Minibinder mutations against interleukin-1 family member 10

The target was interleukin-1 family member 10 from Lagomorpha.

Target sequence: MCSLPMARYYIIKDADQKVLYIRDGQLLVGDPDVDKCSAEKICILPNRDLDRTKVPILLGTQGGSRCLACVETEAGPSLQLEDVNIEDLYKGGEEATRFTFFQSSLGSAFRLEAAAWPGWFVSGPAEPEQPVQLTKESEPTARTEFYFEQSR

Starting binder sequence: GSEEEDEEILRIAKKIIKEMKEHKSPDADAAQDLYDMAKKAGKEERKELIEDLQFWALAFLLRYLQ

The two are predicted to dock like this:
């Protein structure tokens, strides 16, 4: 559990009511009724070093010991969970831009844009049991809309 | 002074938190917790709590104005 009192926890769902969850070190999207998964309580803290009007946030596992990160690959930017404490990123002891997402509203949903890769958004996989990924805003089939439900 | 600025920020934040609750914002409880902590905090801790409170209040206002 992240020890900072200002850390907030959310269950994150997609438009189909599937939840974000952790399996085998990966952040996946699944149906809790079918896929035998339970929602991860995503730990969220702001990145205070970036323009706050863009709502820059860090996303970690419930214990805060791993964070969602953008990485460069031969196929373009991608996502992975990295072993880094969200508290260290929040306190500014490590470069945090690769771990930062801009939370923007779209109706009652939110989109998460990678701060390190403008125009690329967190998206749910097209295929079951695949991890979340980054897609360009122009991709017409991208599943980039998420719903945040506060959990304690 | 700086103490007076903190009190004014907290006064405004209290009004925004009321709006967050009325609109059922998912961040209303977080903002309330930060406000309560900031009111009891020492000078240095309060600065950090107010920055985070302003962050969530702004996030709400951006969503509400859309």
């Amino acid at each position: 559990m992240c020890s900072l009192p200002m850390a907030r926890y959310y269950i994150i769902k997609d438009a189909d009511q599937k939840v974000l969850y952790i399996r085998d070190g990966q952040l996946l999207v699944g149906d809790p009724d079918v896929d035998k998964c339970s929602a991860e309580k995503i730990c969220i803290l702001p990145n205070r070093d970036l323009d706050r009007t863009k709502v820059p946030i860090l996303l970690g596992t419930q214990g805060g010991s791993r964070c969602l990160a953008c990485v460069e690959t031969e196929a373009g930017p991608s996502l992975q969970l990295e072993d880094v404490n969200i508290e260290d990123l929040y306190k500014g002891g490590e470069e945090a831009t690769r771990f930062t997402f801009f939370q923007s509203s779209l109706g009652s949903a939110f989109r998460l844009e990678a701060a390190a890769w403008p125009g690329w958004f967190v998206s749910g996989p097209a295929e079951p049991e695949q991890p979340v990924q980054l897609t360009k805003e122009s991709e017409p089939t991208a599943r980039t809309e998420f719903y945040f439900e506060q959990s304690r | 002074g700086s103490e007076e600025e903190d009190e004014e920020i907290l006064r405004i934040a209290k009004k925004i938190i009321k709006e967050m609750k009325e609109h059922k914002s998912p961040d209303a409880d977080a903002a309330q917790d930060l406000y309560d902590m900031a009111k009891k905090a020492g000078k240095e801790e309060r600065k950090e709590l107010i920055e985070d409170l302003q962050f969530w209040a702004l996030a709400f206002l951006l969503r509400y104005l859309q």

All structures and binding outcomes here were computed, and none was measured.

The first design carried Asp27→Glu in the binder's second helix, where the aspartate had hydrogen-bonded to target Tyr10. The mutation was expected to raise affinity, and it became the baseline. Glu27 only grazed Tyr10, but the backbone of binder Pro26 now bonded to that tyrosine, and binder Asp29 settled against target Gln150. The benefit probably came through these neighbours.

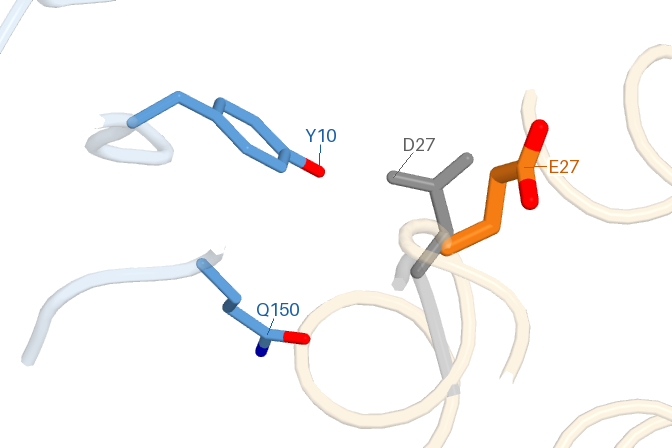
Asp27→Glu near target Tyr10 and Gln150, with the old side chain gray, the new one orange and target residues blue. Throughout, dashed lines are the polar contacts of just the one model drawn; the discussion ignores those that don't recur across predictions.

Leu49→Phe, in the third helix, replaced a leucine that just reached target Met6. Set against the baseline, the variant was predicted to bind tighter, and the mutation was kept. Phe49 lay against both Pro5 and Met6 of the target, suggesting that the larger ring covered nonpolar surface the leucine had left open.

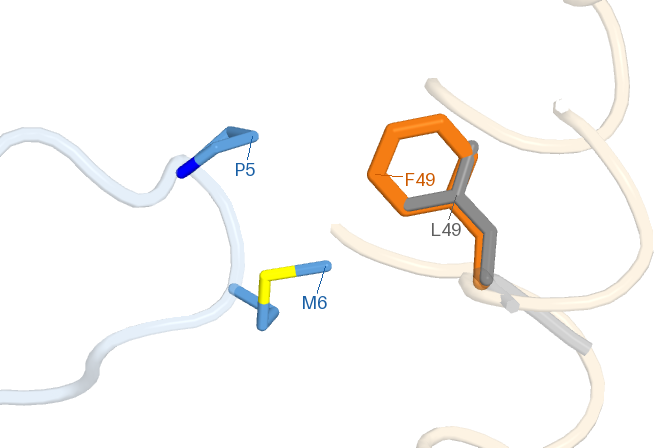
Leu49→Phe with target Pro5 and Met6.

Ala31→Tyr and Asp33→Glu came together in the second helix. Ala31 had made no lasting contact, while Asp33 had formed salt bridges with target Arg8 and Arg152. Versus the baseline, the pair bound far worse in the prediction. Tyr31 merely brushed Arg8, Glu33 had no steady partner, and binder Pro26 lost its hold on target Tyr10 and Phe110. The lost charge pairing may have mattered, but the two mutations could not be separated.

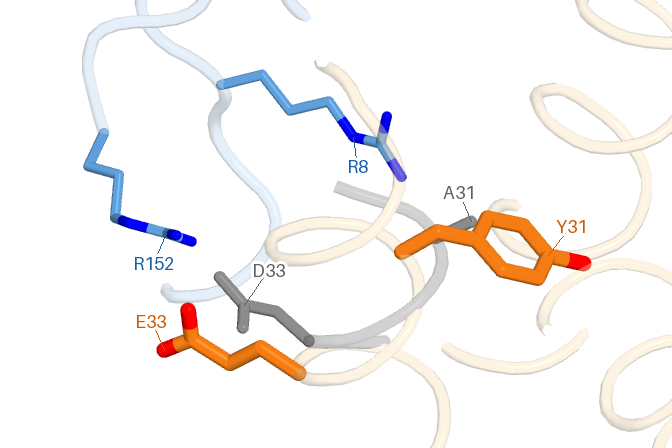
Ala31→Tyr and Asp33→Glu with target Arg8 and Arg152.

Asp33→Glu was then combined with Leu62→Lys, changing both the partner of those arginines and a third-helix leucine that rested on target Thr53. This was probably a worse binder. Glu33 kept the salt bridge to Arg8 but not to Arg152, and Lys62 stayed against Thr53 and bonded to its backbone. Either the longer acid or a positive charge near target Arg52 could have been responsible.

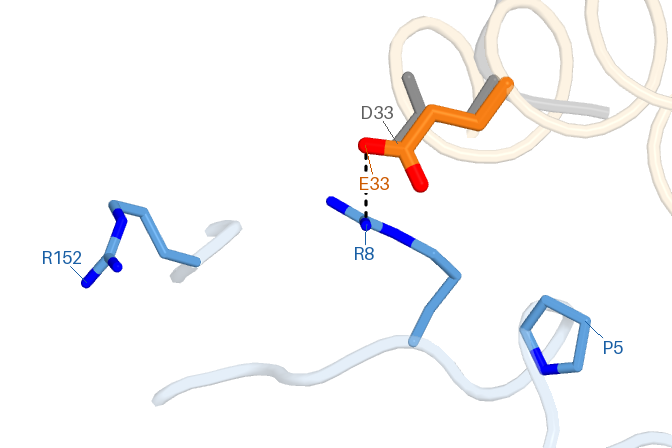
Asp33→Glu with target Pro5, Arg8 and Arg152.

Glu51→Lys reversed the charge of a third-helix residue that had formed a salt bridge with target Arg48. By the model's reckoning, the variant was a weaker binder than the baseline. Lys51 still lay against the arginine, so an attraction had likely become a repulsion.

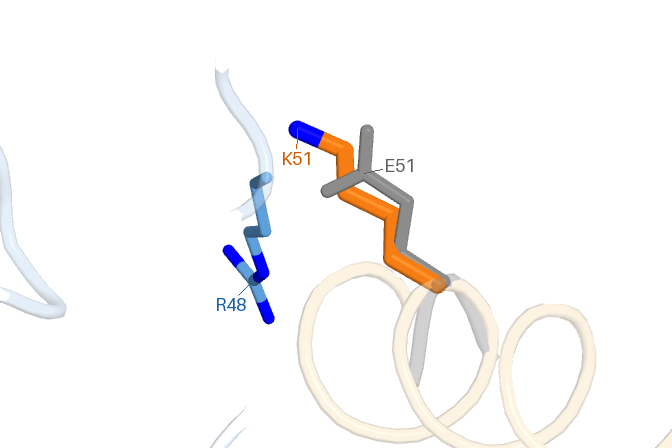
Glu51→Lys beside target Arg48.

Asp29→Ser shortened a second-helix side chain that leaned on target Gln150. It was expected to leave affinity about intact, and the baseline stayed as it was. Ser29 kept that contact and added hydrogen bonding to Gln150, so a small polar group seemed to serve as well as the acid.

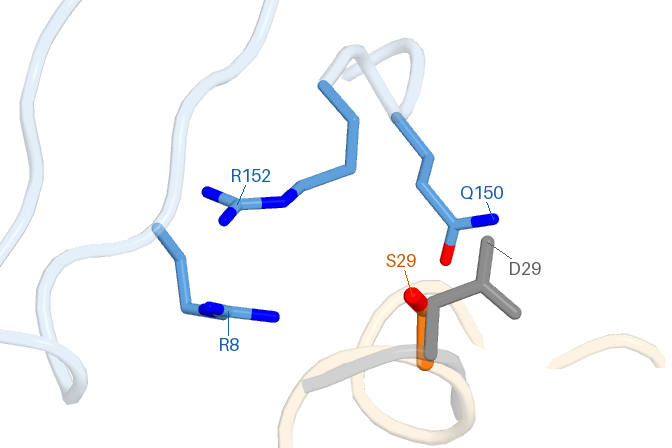
Asp29→Ser with target Arg8, Gln150 and Arg152.

The next design paired Met37→Lys with Leu58→Tyr. Binder Met37 had covered target Pro5, and binder Leu58 had sat against target Arg52 and Thr53. Compared with the baseline, the variant was predicted to bind much more weakly. Tyr58 kept the leucine's partners, whereas Lys37 traded nonpolar contact with Pro5 for a bond to its backbone and came close to the like charge of target Arg8. Binder Pro26 also lost its bond to target Tyr10. Repulsion was a plausible cause, though neither mutation was tested alone.

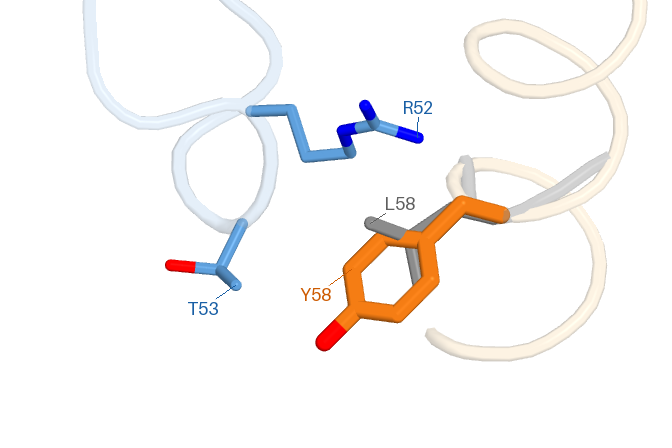
Leu58→Tyr with target Arg52 and Thr53.

Glu51→Asp and Leu62→Glu altered the binder's salt bridge to target Arg48 and its nonpolar contact with target Thr53. Versus the baseline, the modelled binding was far worse. The shorter Asp51 hardly reached Arg48, and although Glu62 paired with target Arg52, the binder shifted its pose. Binder Glu48 also lost its salt bridge to Arg48, and binder Pro26 its bond to target Tyr10. The new charge pair apparently did not make up for these losses.

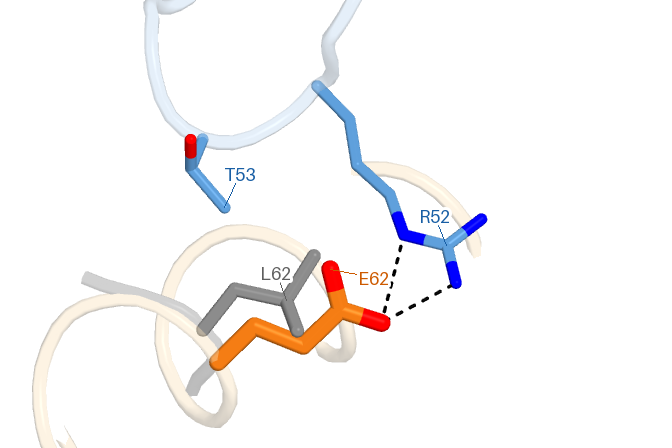
Leu62→Glu with target Arg52 and Thr53, the old binder laid onto the new pose.

Phe49→Ala removed the binder's ring from target Pro5 and Met6. The result was probably a worse binder. Ala49 made no lasting contact, which fitted the earlier comparison with leucine: this position seemed to need enough nonpolar bulk to reach the target.

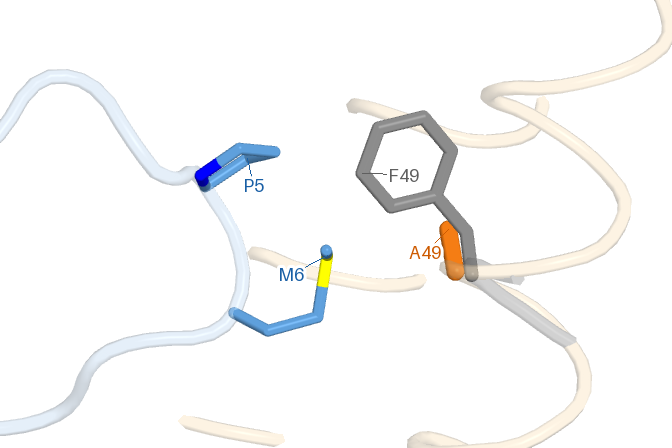
Phe49→Ala with target Pro5 and Met6.

Phe55→Tyr added a hydroxyl to a third-helix ring nestled among target Pro46, Arg52, Val55, Pro56 and Ile57. The model reckoned this a far weaker binder than the baseline. It could not place the variant confidently, so no new contacts could be read. The largely nonpolar pocket may have had neither room nor a bonding partner for the hydroxyl.

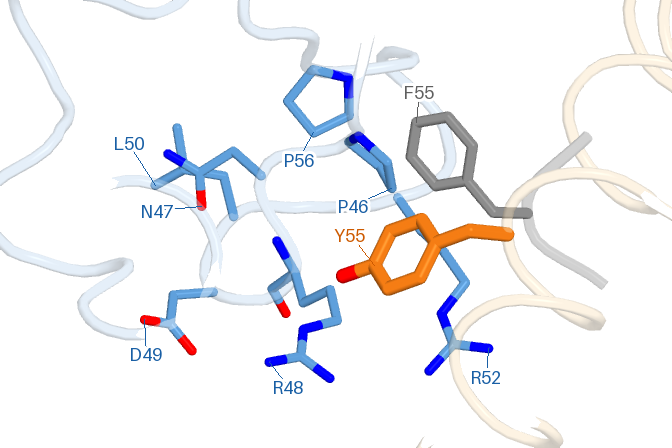
Phe55→Tyr with target Pro46, Arg48, Arg52, Pro56 and nearby residues.

Asp33→Tyr and Leu62→Gln replaced the acid that paired with target Arg8 and Arg152 and the leucine on target Thr53. Together they were expected to lower affinity sharply. Tyr33 lay against target Pro5, a contact binder Met37 lost, and made no salt bridge. Gln62 bonded to the Thr53 backbone but no longer rested against that residue. The loss of charge pairing and of nonpolar contact could both have contributed.

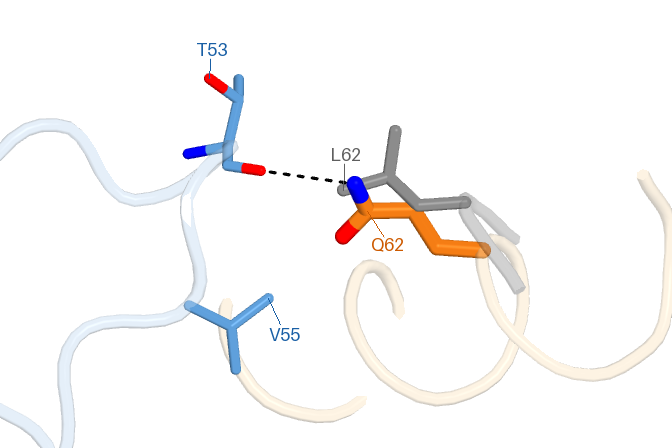
Leu62→Gln with target Thr53 and Val55.

Pro26→Met came with Asp52→Asn. Binder Pro26, in a loop, had touched target Phe110 and Phe148 and bonded through its backbone to Tyr10. Binder Asp52, in the third helix, had contacted target Met6, hydrogen-bonded to Tyr90 and paired with Arg48. Against the baseline, the variant was predicted to bind tighter, and both mutations were carried forward. Met26 kept the proline's contacts and also lay against target Tyr10 and Gln103. Asn52 gave up the salt bridge but kept the Tyr90 bond and touched target Pro46, while binder Glu48 gained contacts with Met6 and Tyr90. Better coverage of the aromatic patch or the adjustment around Tyr90 could have explained the gain.

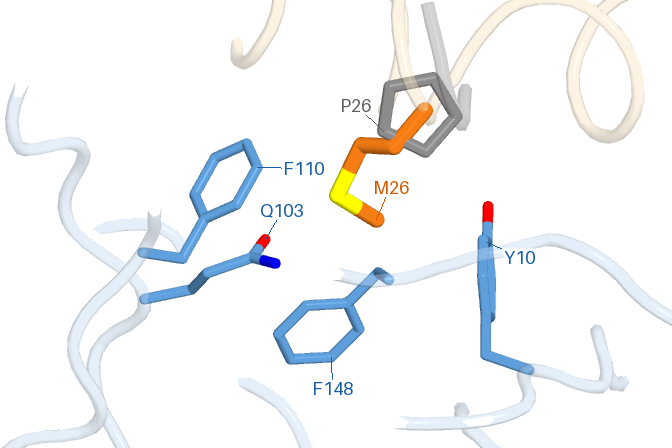
Pro26→Met with target Tyr10, Gln103, Phe110 and Phe148.

Glu27→Lys reversed the charge of a binder residue that only skimmed target Tyr10. Versus the baseline, it was computed to bind far worse, and no reliable placement emerged. The glutamate's slight contact did not explain this, although a positive charge may have been unwelcome on a target face bearing Arg8 and Arg152.

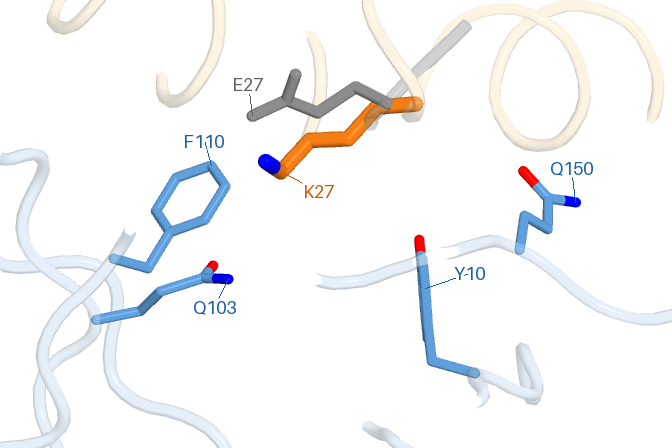
Glu27→Lys with target Tyr10, Gln103, Phe110 and Gln150.

Ala30→Pro was joined by Phe49→Gly. Binder Ala30 had touched target Arg8 and made a backbone hydrogen bond with Gln150, and Phe49 had covered target Pro5 and Met6. This was probably a much worse binder, and its position on the target was left uncertain. Proline and glycine both tend to destabilize helices, and glycine also removed the ring, so either could have done the damage.

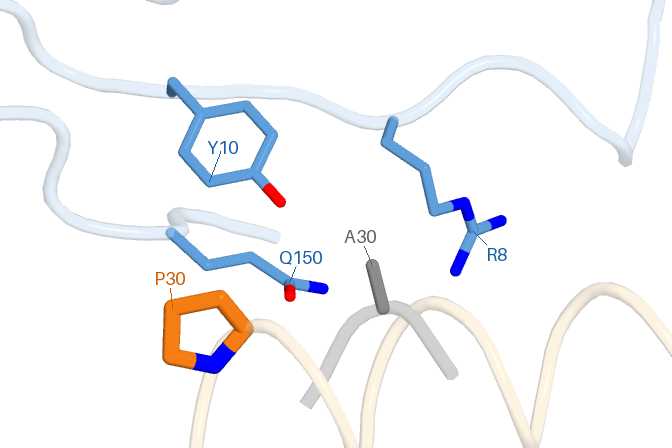
Ala30→Pro with target Arg8, Tyr10 and Gln150, the variant laid onto the earlier design's pose.

Met26→Glu put an acid in place of the binder methionine that lay across target Tyr10, Gln103, Phe110 and Phe148. In the model's estimate, the variant was far weaker than the baseline. Glu26 only brushed the aromatic rings and lost the backbone bond to Tyr10. A charged group was likely a poor match for a patch that had accepted proline and methionine.

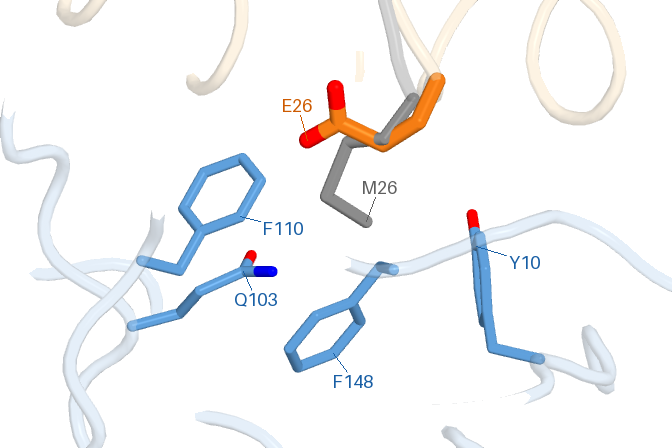
Met26→Glu with target Tyr10, Gln103, Phe110 and Phe148.

Leu34→Tyr enlarged a second-helix residue that rested on target Met6. It was expected to lower affinity. Tyr34 touched Met6 and Arg8 and bonded to the Met6 backbone, but binder Met26 lost its bond to target Tyr10, and binder Ala30 and Met37 came off target Arg8 and Pro5. The bigger ring seemed to have displaced its neighbours.

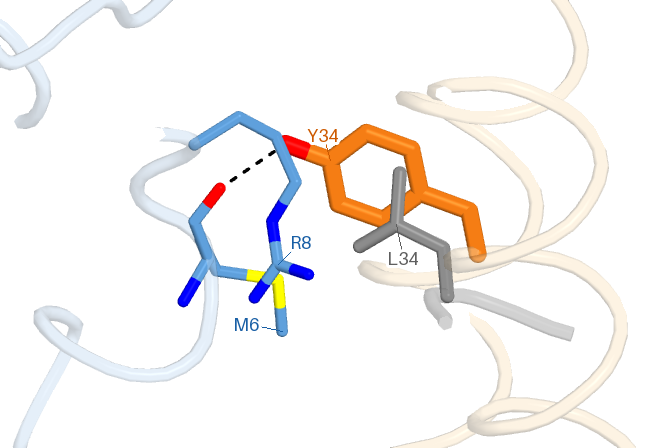
Leu34→Tyr with target Met6 and Arg8.

The best design overall carried Pro26→Met, Asp27→Glu, Leu49→Phe and Asp52→Asn. It was predicted to bind far better than the starting binder, with a confidently modelled interface.

Final binder sequence: GSEEEDEEILRIAKKIIKEMKEHKSMEADAAQDLYDMAKKAGKEERKEFIENLQFWALAFLLRYLQ

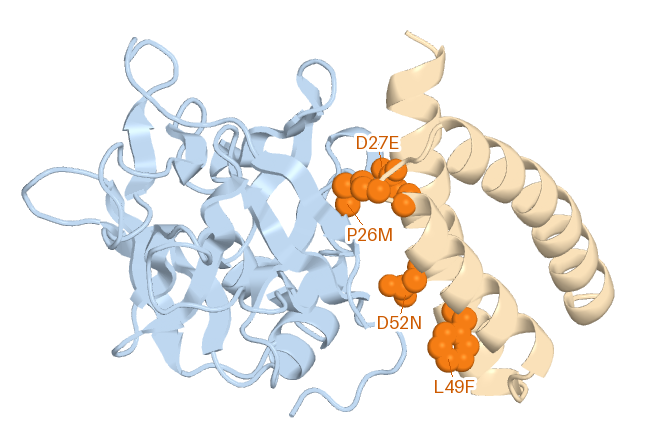
The whole final complex, with the target pale blue, the binder pale orange and side chains that differ from the start as orange spheres.

For this target, the predictions favored well-fitted nonpolar side chains: binder Phe55 in the pocket around target Pro46 and Ile57, binder Phe49 and Leu34 over target Met6, and binder Met26 on the aromatic patch of target Tyr10, Phe110 and Phe148. They also favored acids near the target's arginines, with binder Glu48 and Glu51 at Arg48 and binder Asp33 at Arg8. Binder position 27 did best with glutamate, position 29 accepted serine, and Asn52 kept a hydrogen bond to target Tyr90. Support for Asp33, Met37, Asn52, Leu58 and Leu62 in the binder came only from paired mutations and was less certain.

The changes to avoid, by these predictions, were lysine at binder positions 27 and 51, an acid at 26, tyrosine at 34 or 55, and a small residue at 49. A new hydrogen bond or salt bridge was no assurance of better predicted binding when existing contacts were lost along with it.